# Nanobody substitutions against a cyclophilin-like fold protein

The target was a cyclophilin-like fold protein from Actinomycetes.

Target sequence: MVDVTLEEDNPTTRDLLTRLPTTLRLEEFAGREKIGYPSPGLIVEGSPGSDPEDGDLIYFTPWGNIGFYYDASGIDYSEKTIHLGSYDATPDQLAAFDDTDVTIEVVP

Starting nanobody, numbered sequentially along the chain: QLQLVESGGGLVQAGGSMRLSCAASGSSPSDLMGWHRQAPGKQRELVAAIYKDRTHSDDSVKGRFTISRDNTKNTVYLQMNSLKVEDTAVYYCARHWSTSFDVDYWGQGTQVTVSS

Predicted complex (target, then binder):
């Protein structure tokens, strides 16, 4: 179990919240992040971009993926990278989610 | 080792069509591949990208250009329709190291020239 905090109040995070609980299949990308694809894609209009950092939860508009970044080095600000929040997990905890279904849900 | 070799470029009249091919020997089906272009005096820009069964195209070419991939041939294609003079550029095949389209391997490039 990984704790996720939605730190932003934007159209994208509001859309995500309306869908919880939701199940994503997470996969590894490039040794930098775990990614999953909400279906349908999240609302993006009106949501600002960001410069991702390690520990960020983001939505990248071109692919329509939620990303759990653990190595954001070398990645610059993009208007297409919408910051959603942060998560509290080590790379080893994230590695357990390789090619698996996870459920994101609001906890009391 | 990864090698990216583009082909299919050349001269075409505006309104025409052309298909570029990128032979990507040494690539994996899970590699994020793309096409970039550089017009004279401009910076290299993303045109389209493909990751597994997902694609993305830049707004300037959306609806006109289609990226596709044949994993049995390790080849990435760019189908360009309704070509415009402003599409004139050197087109580069690329492998990306990030979902945000950063490139770690470039091909040599193929010239596309669109005449009016």

All structures and changes in binding described here were predicted by computation, and none was measured.

## CDR2 opposite the target's E27

The first design carried K52H in CDR2, where the binder's lysine had formed a salt bridge with E27 on a target strand. Predicted binding was reduced, so K52 stayed. The histidine found no consistent partner on the target. Being shorter than lysine and mostly uncharged at neutral pH, it probably lacked both the reach and the charge to pair with the glutamate.

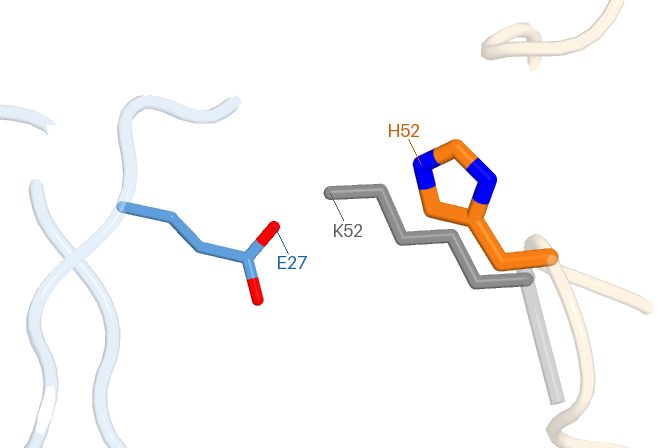
K52H beside target E27, with the old side chain in gray, the new one in orange and the target residue in blue. Here and below, any dashes link polar atoms that lie close in one sampled model; some don't hold up in repeat predictions, and the text doesn't count them.

## The CDR3 loop

F101G removed a CDR3 phenylalanine that had rested against the target's F60, P62 and W63. This design had greatly reduced predicted binding and was dropped. The variant could not be placed reliably on the target. Glycine offers no side chain to cover those rings and also makes a loop more flexible, and either effect could have contributed.

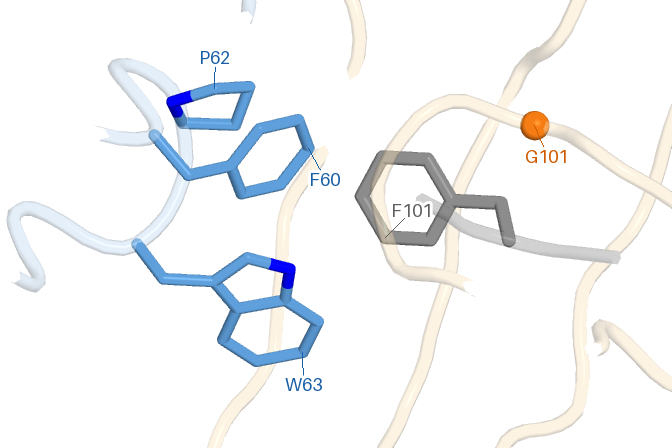
F101G with target residues F60, P62 and W63.

Earlier in the same loop, W97F replaced a tryptophan that had touched the target's R32, G74 and I75. Predicted binding improved, making this the best design so far. F97 stayed against R32 and G74, gave up I75 and gained a backbone hydrogen bond to R32. The smaller ring may have let the main chain settle into a better position for that bond.

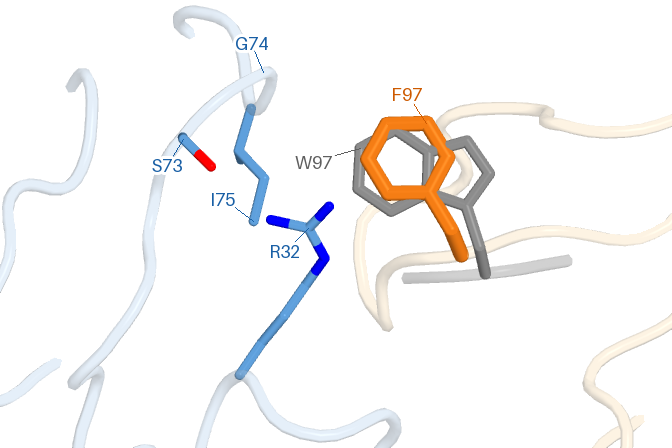
W97F with target residues R32, S73, G74 and I75.

With W97F carried forward, F101G was tried again, removing the same ring from the target's F60, P62 and W63. Once more, predicted binding was sharply reduced, and F101 was retained. No dependable bound arrangement emerged here either, which suggested that the gain at position 97 could not make up for losing this side chain.

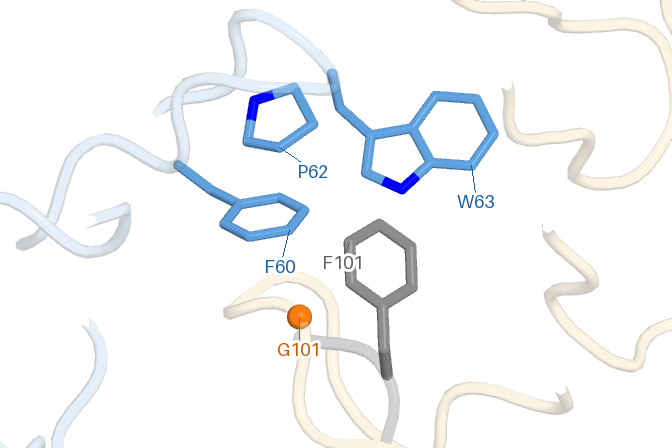
F101G in the W97F background, with target residues F60, P62 and W63.

Next door, S100P changed a serine that had lain against the target's F60. The result was a large reduction in predicted binding, so the serine stayed. The variant's position on the target was too uncertain for its contacts to be read. Proline restricts the backbone and removes its amide hydrogen, so it may have distorted the stretch of CDR3 that presented T99 and F101.

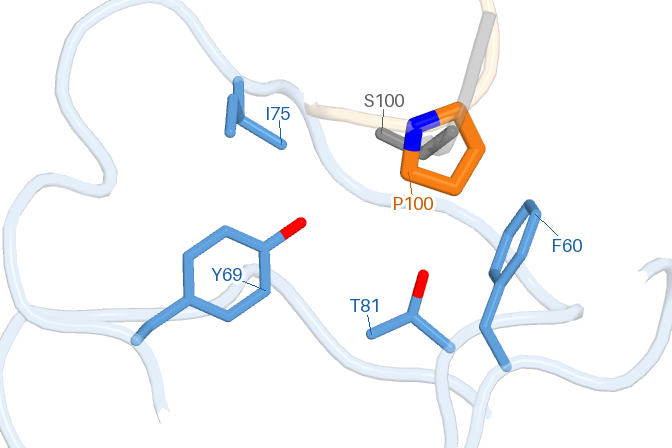
S100P laid onto the earlier design's pose, with target residues F60, Y69, I75 and T81.

## Around the target's W63 and D76

In CDR2, I50M replaced an isoleucine that had only grazed the target's W63. The substitution reduced predicted binding and was not kept. Methionine made the same marginal contact, so the interface did not explain the loss. One possibility was that the branched isoleucine better supported the local shape of CDR2.

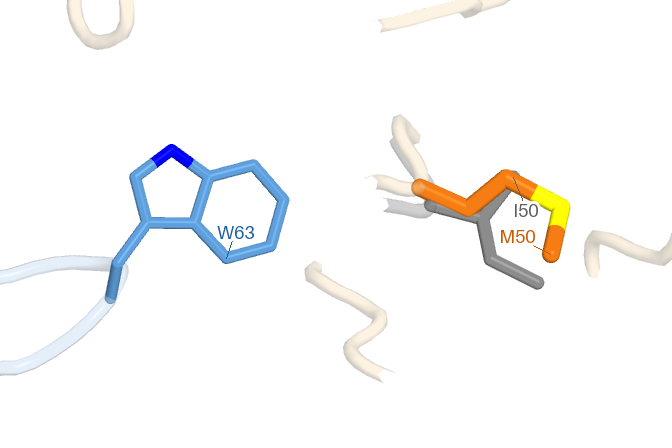
I50M with target residue W63.

D102N altered a CDR3 aspartate whose negative charge had sat close to that of D76, in a target loop. Predicted binding was improved, and D102N joined W97F in the best design so far. N102 formed a hydrogen bond with D76, while the binder's T99 gained contact with the target's I35. Asparagine is about the size of aspartate but is neutral and can donate hydrogen bonds, so it likely turned a repulsion into an attraction.

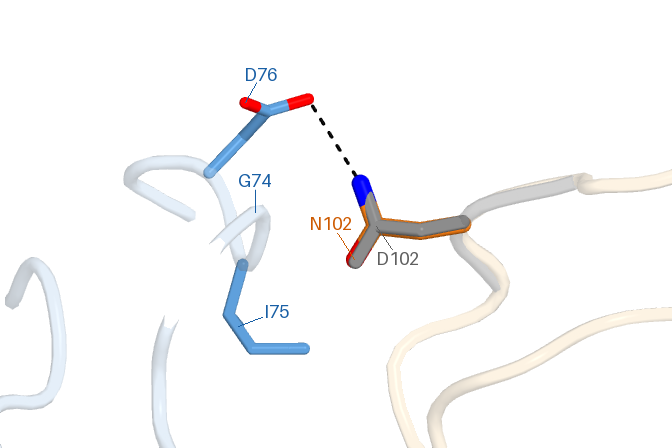
D102N with target residues G74, I75 and D76.

The next design, F101M, put a flexible nonpolar chain where the ring had met the target's F60, P62 and W63. It showed strongly reduced predicted binding and was set aside. M101 still touched all of those residues, and the binder's T99 even added close contact and a backbone hydrogen bond with the target's E33. The contacts alone therefore did not account for the loss. A flat, rigid aromatic ring probably fitted this patch in a way that methionine could not.

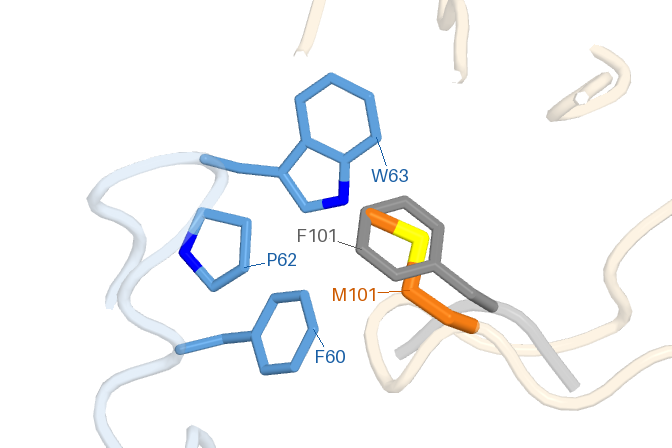
F101M with target residues F60, P62 and W63.

## The CDR1 loop

S30N changed a CDR1 serine that had made no lasting contact with the target. Predicted binding was essentially unchanged, and the best design so far kept S30. The asparagine did not engage the target either, consistent with one small polar residue replacing another outside the interface.

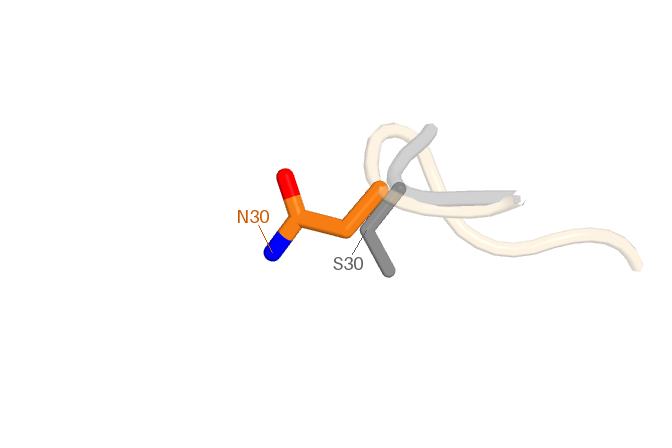
S30N, with no target residue close enough to be drawn.

Nearby, L32V shortened a leucine that had reached the target's F29 and W63. This reduced predicted binding, so L32 remained. Valine held on to F29 but no longer reached W63. Elsewhere, binder Y51 met target I35, binder T99 pressed against target E33, and binder R54 formed a hydrogen bond to the backbone of target W63. Those additions apparently did not repay the nonpolar contact lost with the shorter side chain.

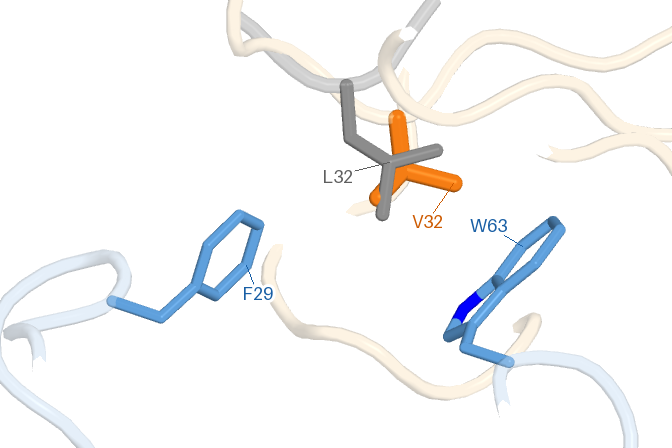
L32V with target residues F29 and W63.

## Facing the target's F29, R32 and W63

T99M replaced a CDR3 threonine that had touched the target's F29 and I35, with a hydrogen bond to E33 and a backbone hydrogen bond to W63. With methionine there, predicted binding improved, and the best design so far now carried W97F, T99M and D102N. M99 lost the bond to E33 but kept the other interactions and also settled against W63. The longer side chain likely filled this largely nonpolar space well enough to outweigh the polar bond it gave up.

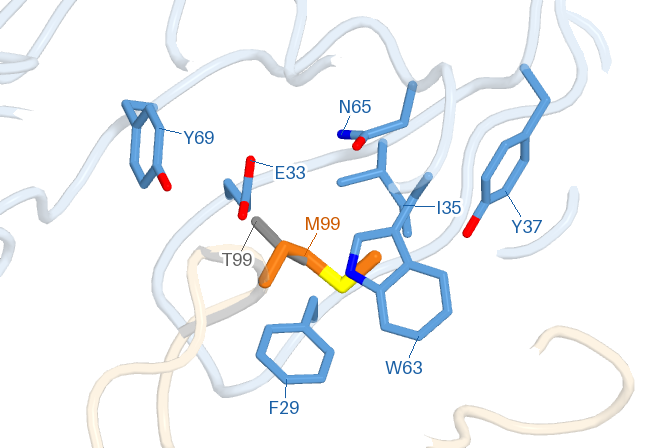
T99M with target residues F29, E33, I35, Y37, W63, N65 and Y69.

In CDR2, Y51P exchanged a tyrosine that had leaned on the target's F29 and W63. Predicted binding was greatly reduced, and the substitution was discarded. There was no trustworthy placement of this variant to inspect. Losing the large ring was a plausible cause, and proline may also have strained the CDR2 backbone.

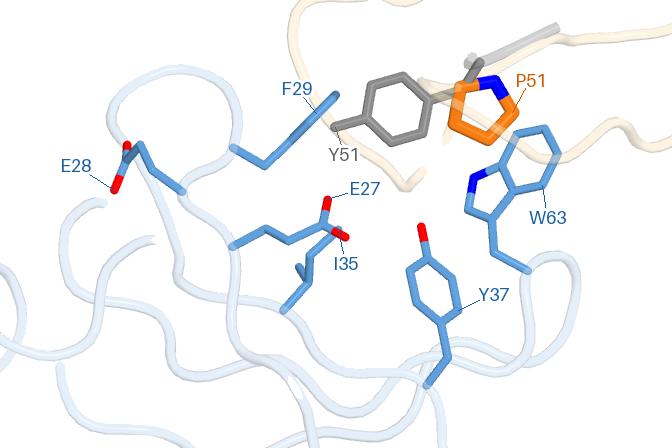
Y51P with target residues E27, E28, F29, I35, Y37 and W63.

F97Y added a hydroxyl to the CDR3 residue that had contacted the target's R32 and G74 and made a backbone hydrogen bond to R32. It left predicted binding about the same, so F97 stayed. Tyrosine preserved those interactions and added a hydrogen bond to the backbone of G74. Polar groups must give up bonds to water before pairing with each other, which may be why the new bond brought no clear benefit.

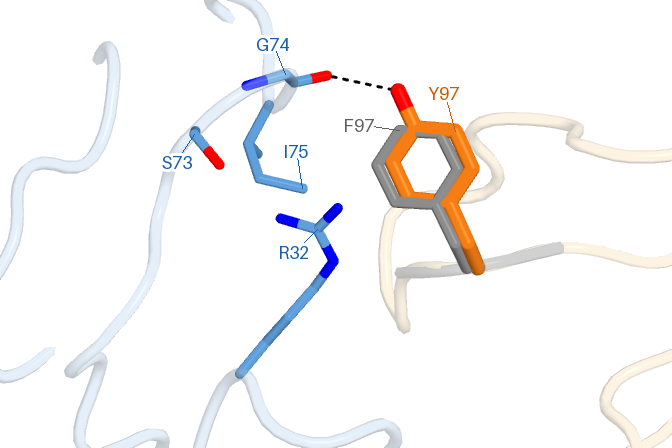
F97Y with target residues R32, S73, G74 and I75.

Back in CDR1, L32F enlarged the leucine lying against the target's F29 and W63. A large reduction in predicted binding followed, and leucine was kept. F32 still touched F29 and W63, and the binder's H56 gained a hydrogen bond to the backbone of target P62, so the contacts gave no evident cause. Taken with L32V, the result suggested a space suited to leucine, with valine too short and phenylalanine too bulky or rigid.

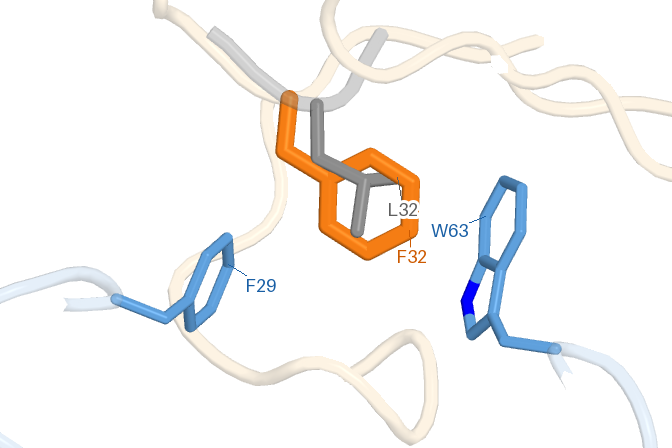
L32F with target residues F29 and W63.

F101I put a branched aliphatic side chain in place of the CDR3 ring that had covered the target's F60, P62 and W63. Predicted binding was heavily reduced, and the design was not carried forward. I101 only brushed the target's F60, S78 and K80. The binder's Y51 and R54 lost contact with target W63, and M99 lost its backbone hydrogen bond to it. New hydrogen bonds involving backbone atoms linked binder M99 to target E33 and binder N102 to target D76. The interface appeared to have shifted, and together with the glycine and methionine results this pointed to a need for the ring's particular shape.

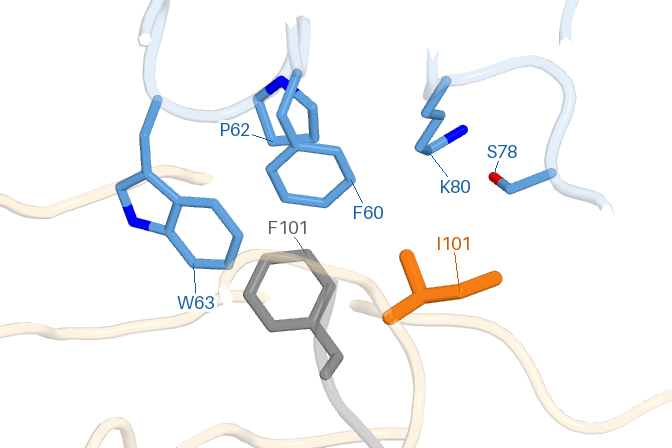
F101I with target residues F60, P62, W63, S78 and K80.

## CDR2 between the target's E27 and W63

Y51K introduced a positive charge where the binder's tyrosine had met the target's F29 and W63. Compared with the best design so far, predicted binding was reduced, so Y51 stayed. The lysine formed a salt bridge with target E27 and still lay along F29, but it lost W63. Its charge and long hydrocarbon stem seemed to compensate only partly for the ring.

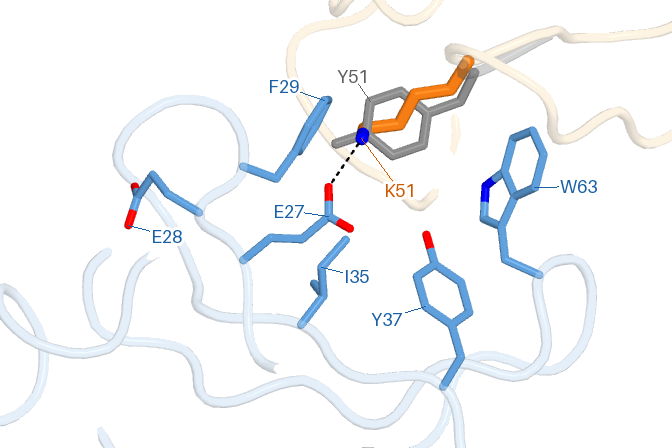
Y51K with target residues E27, E28, F29, I35, Y37 and W63.

Y51A cut the same tyrosine, which had spanned the target's F29 and W63, back to a methyl group. This design had far lower predicted binding and was also dropped. A51 touched W63 but not F29. The binder's K52 lost its salt bridge with target E27, and binder F97 took over contact with target I75 from S98. Across proline, lysine and alanine, the likeliest reading was that position 51 needed enough bulk to reach F29 and W63 together.

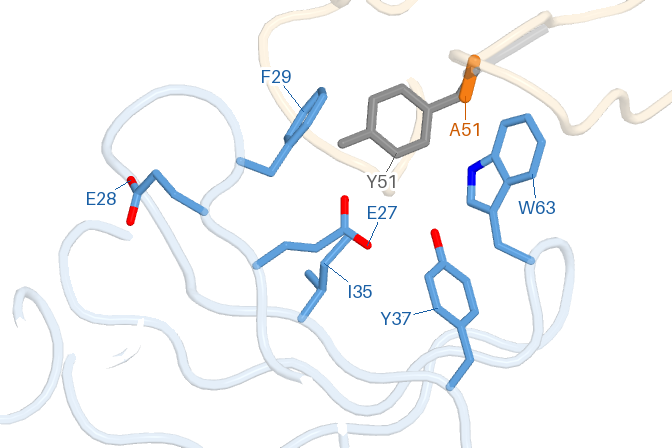
Y51A with target residues E27, E28, F29, I35, Y37 and W63.

## The whole interface

The best design overall combined W97F, T99M and D102N, all in CDR3. Its predicted binding was greatly improved over the starting nanobody, and its interface was modelled with confidence.

Final sequence: QLQLVESGGGLVQAGGSMRLSCAASGSSPSDLMGWHRQAPGKQRELVAAIYKDRTHSDDSVKGRFTISRDNTKNTVYLQMNSLKVEDTAVYYCARHFSMSFNVDYWGQGTQVTVSS

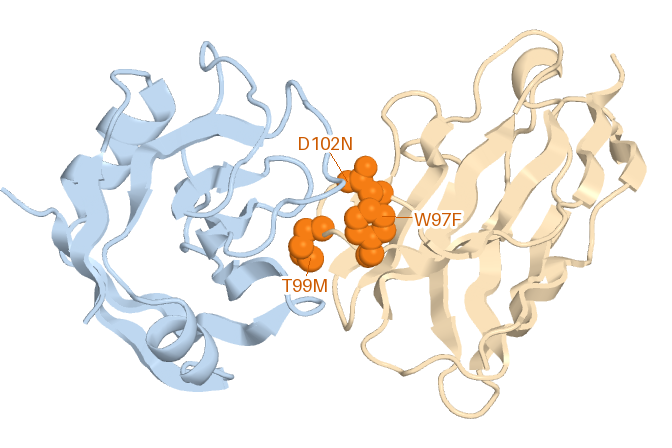
The final complex, with the target in pale blue, the binder in pale orange and the side chains changed by W97F, T99M and D102N as orange spheres.

The predictions favored a binder that closely fitted the target's W63 and the nonpolar residues around it. That meant phenylalanine at binder position 101 against target F60, P62 and W63, with tyrosine at 51, leucine at 32 and methionine at 99 each spanning target F29 and W63. The binder's A49, R54 and H56 also lined W63, although they were never varied.

Around that core, the predictions preferred lysine at binder position 52 opposite target E27, and a neutral hydrogen bond donor, asparagine, at 102 opposite target D76. At 97, beside target R32 and G74, phenylalanine was favored over tryptophan, and tyrosine did about as well.

They argued against removing the ring at 51 or 101, shrinking or enlarging L32, placing a negative charge at 102, and using proline at 51 or 100, methionine at 50 or histidine at 52. Added hydrogen bonds or salt bridges did not rescue predicted binding in designs that had lost nonpolar contact with the target's W63.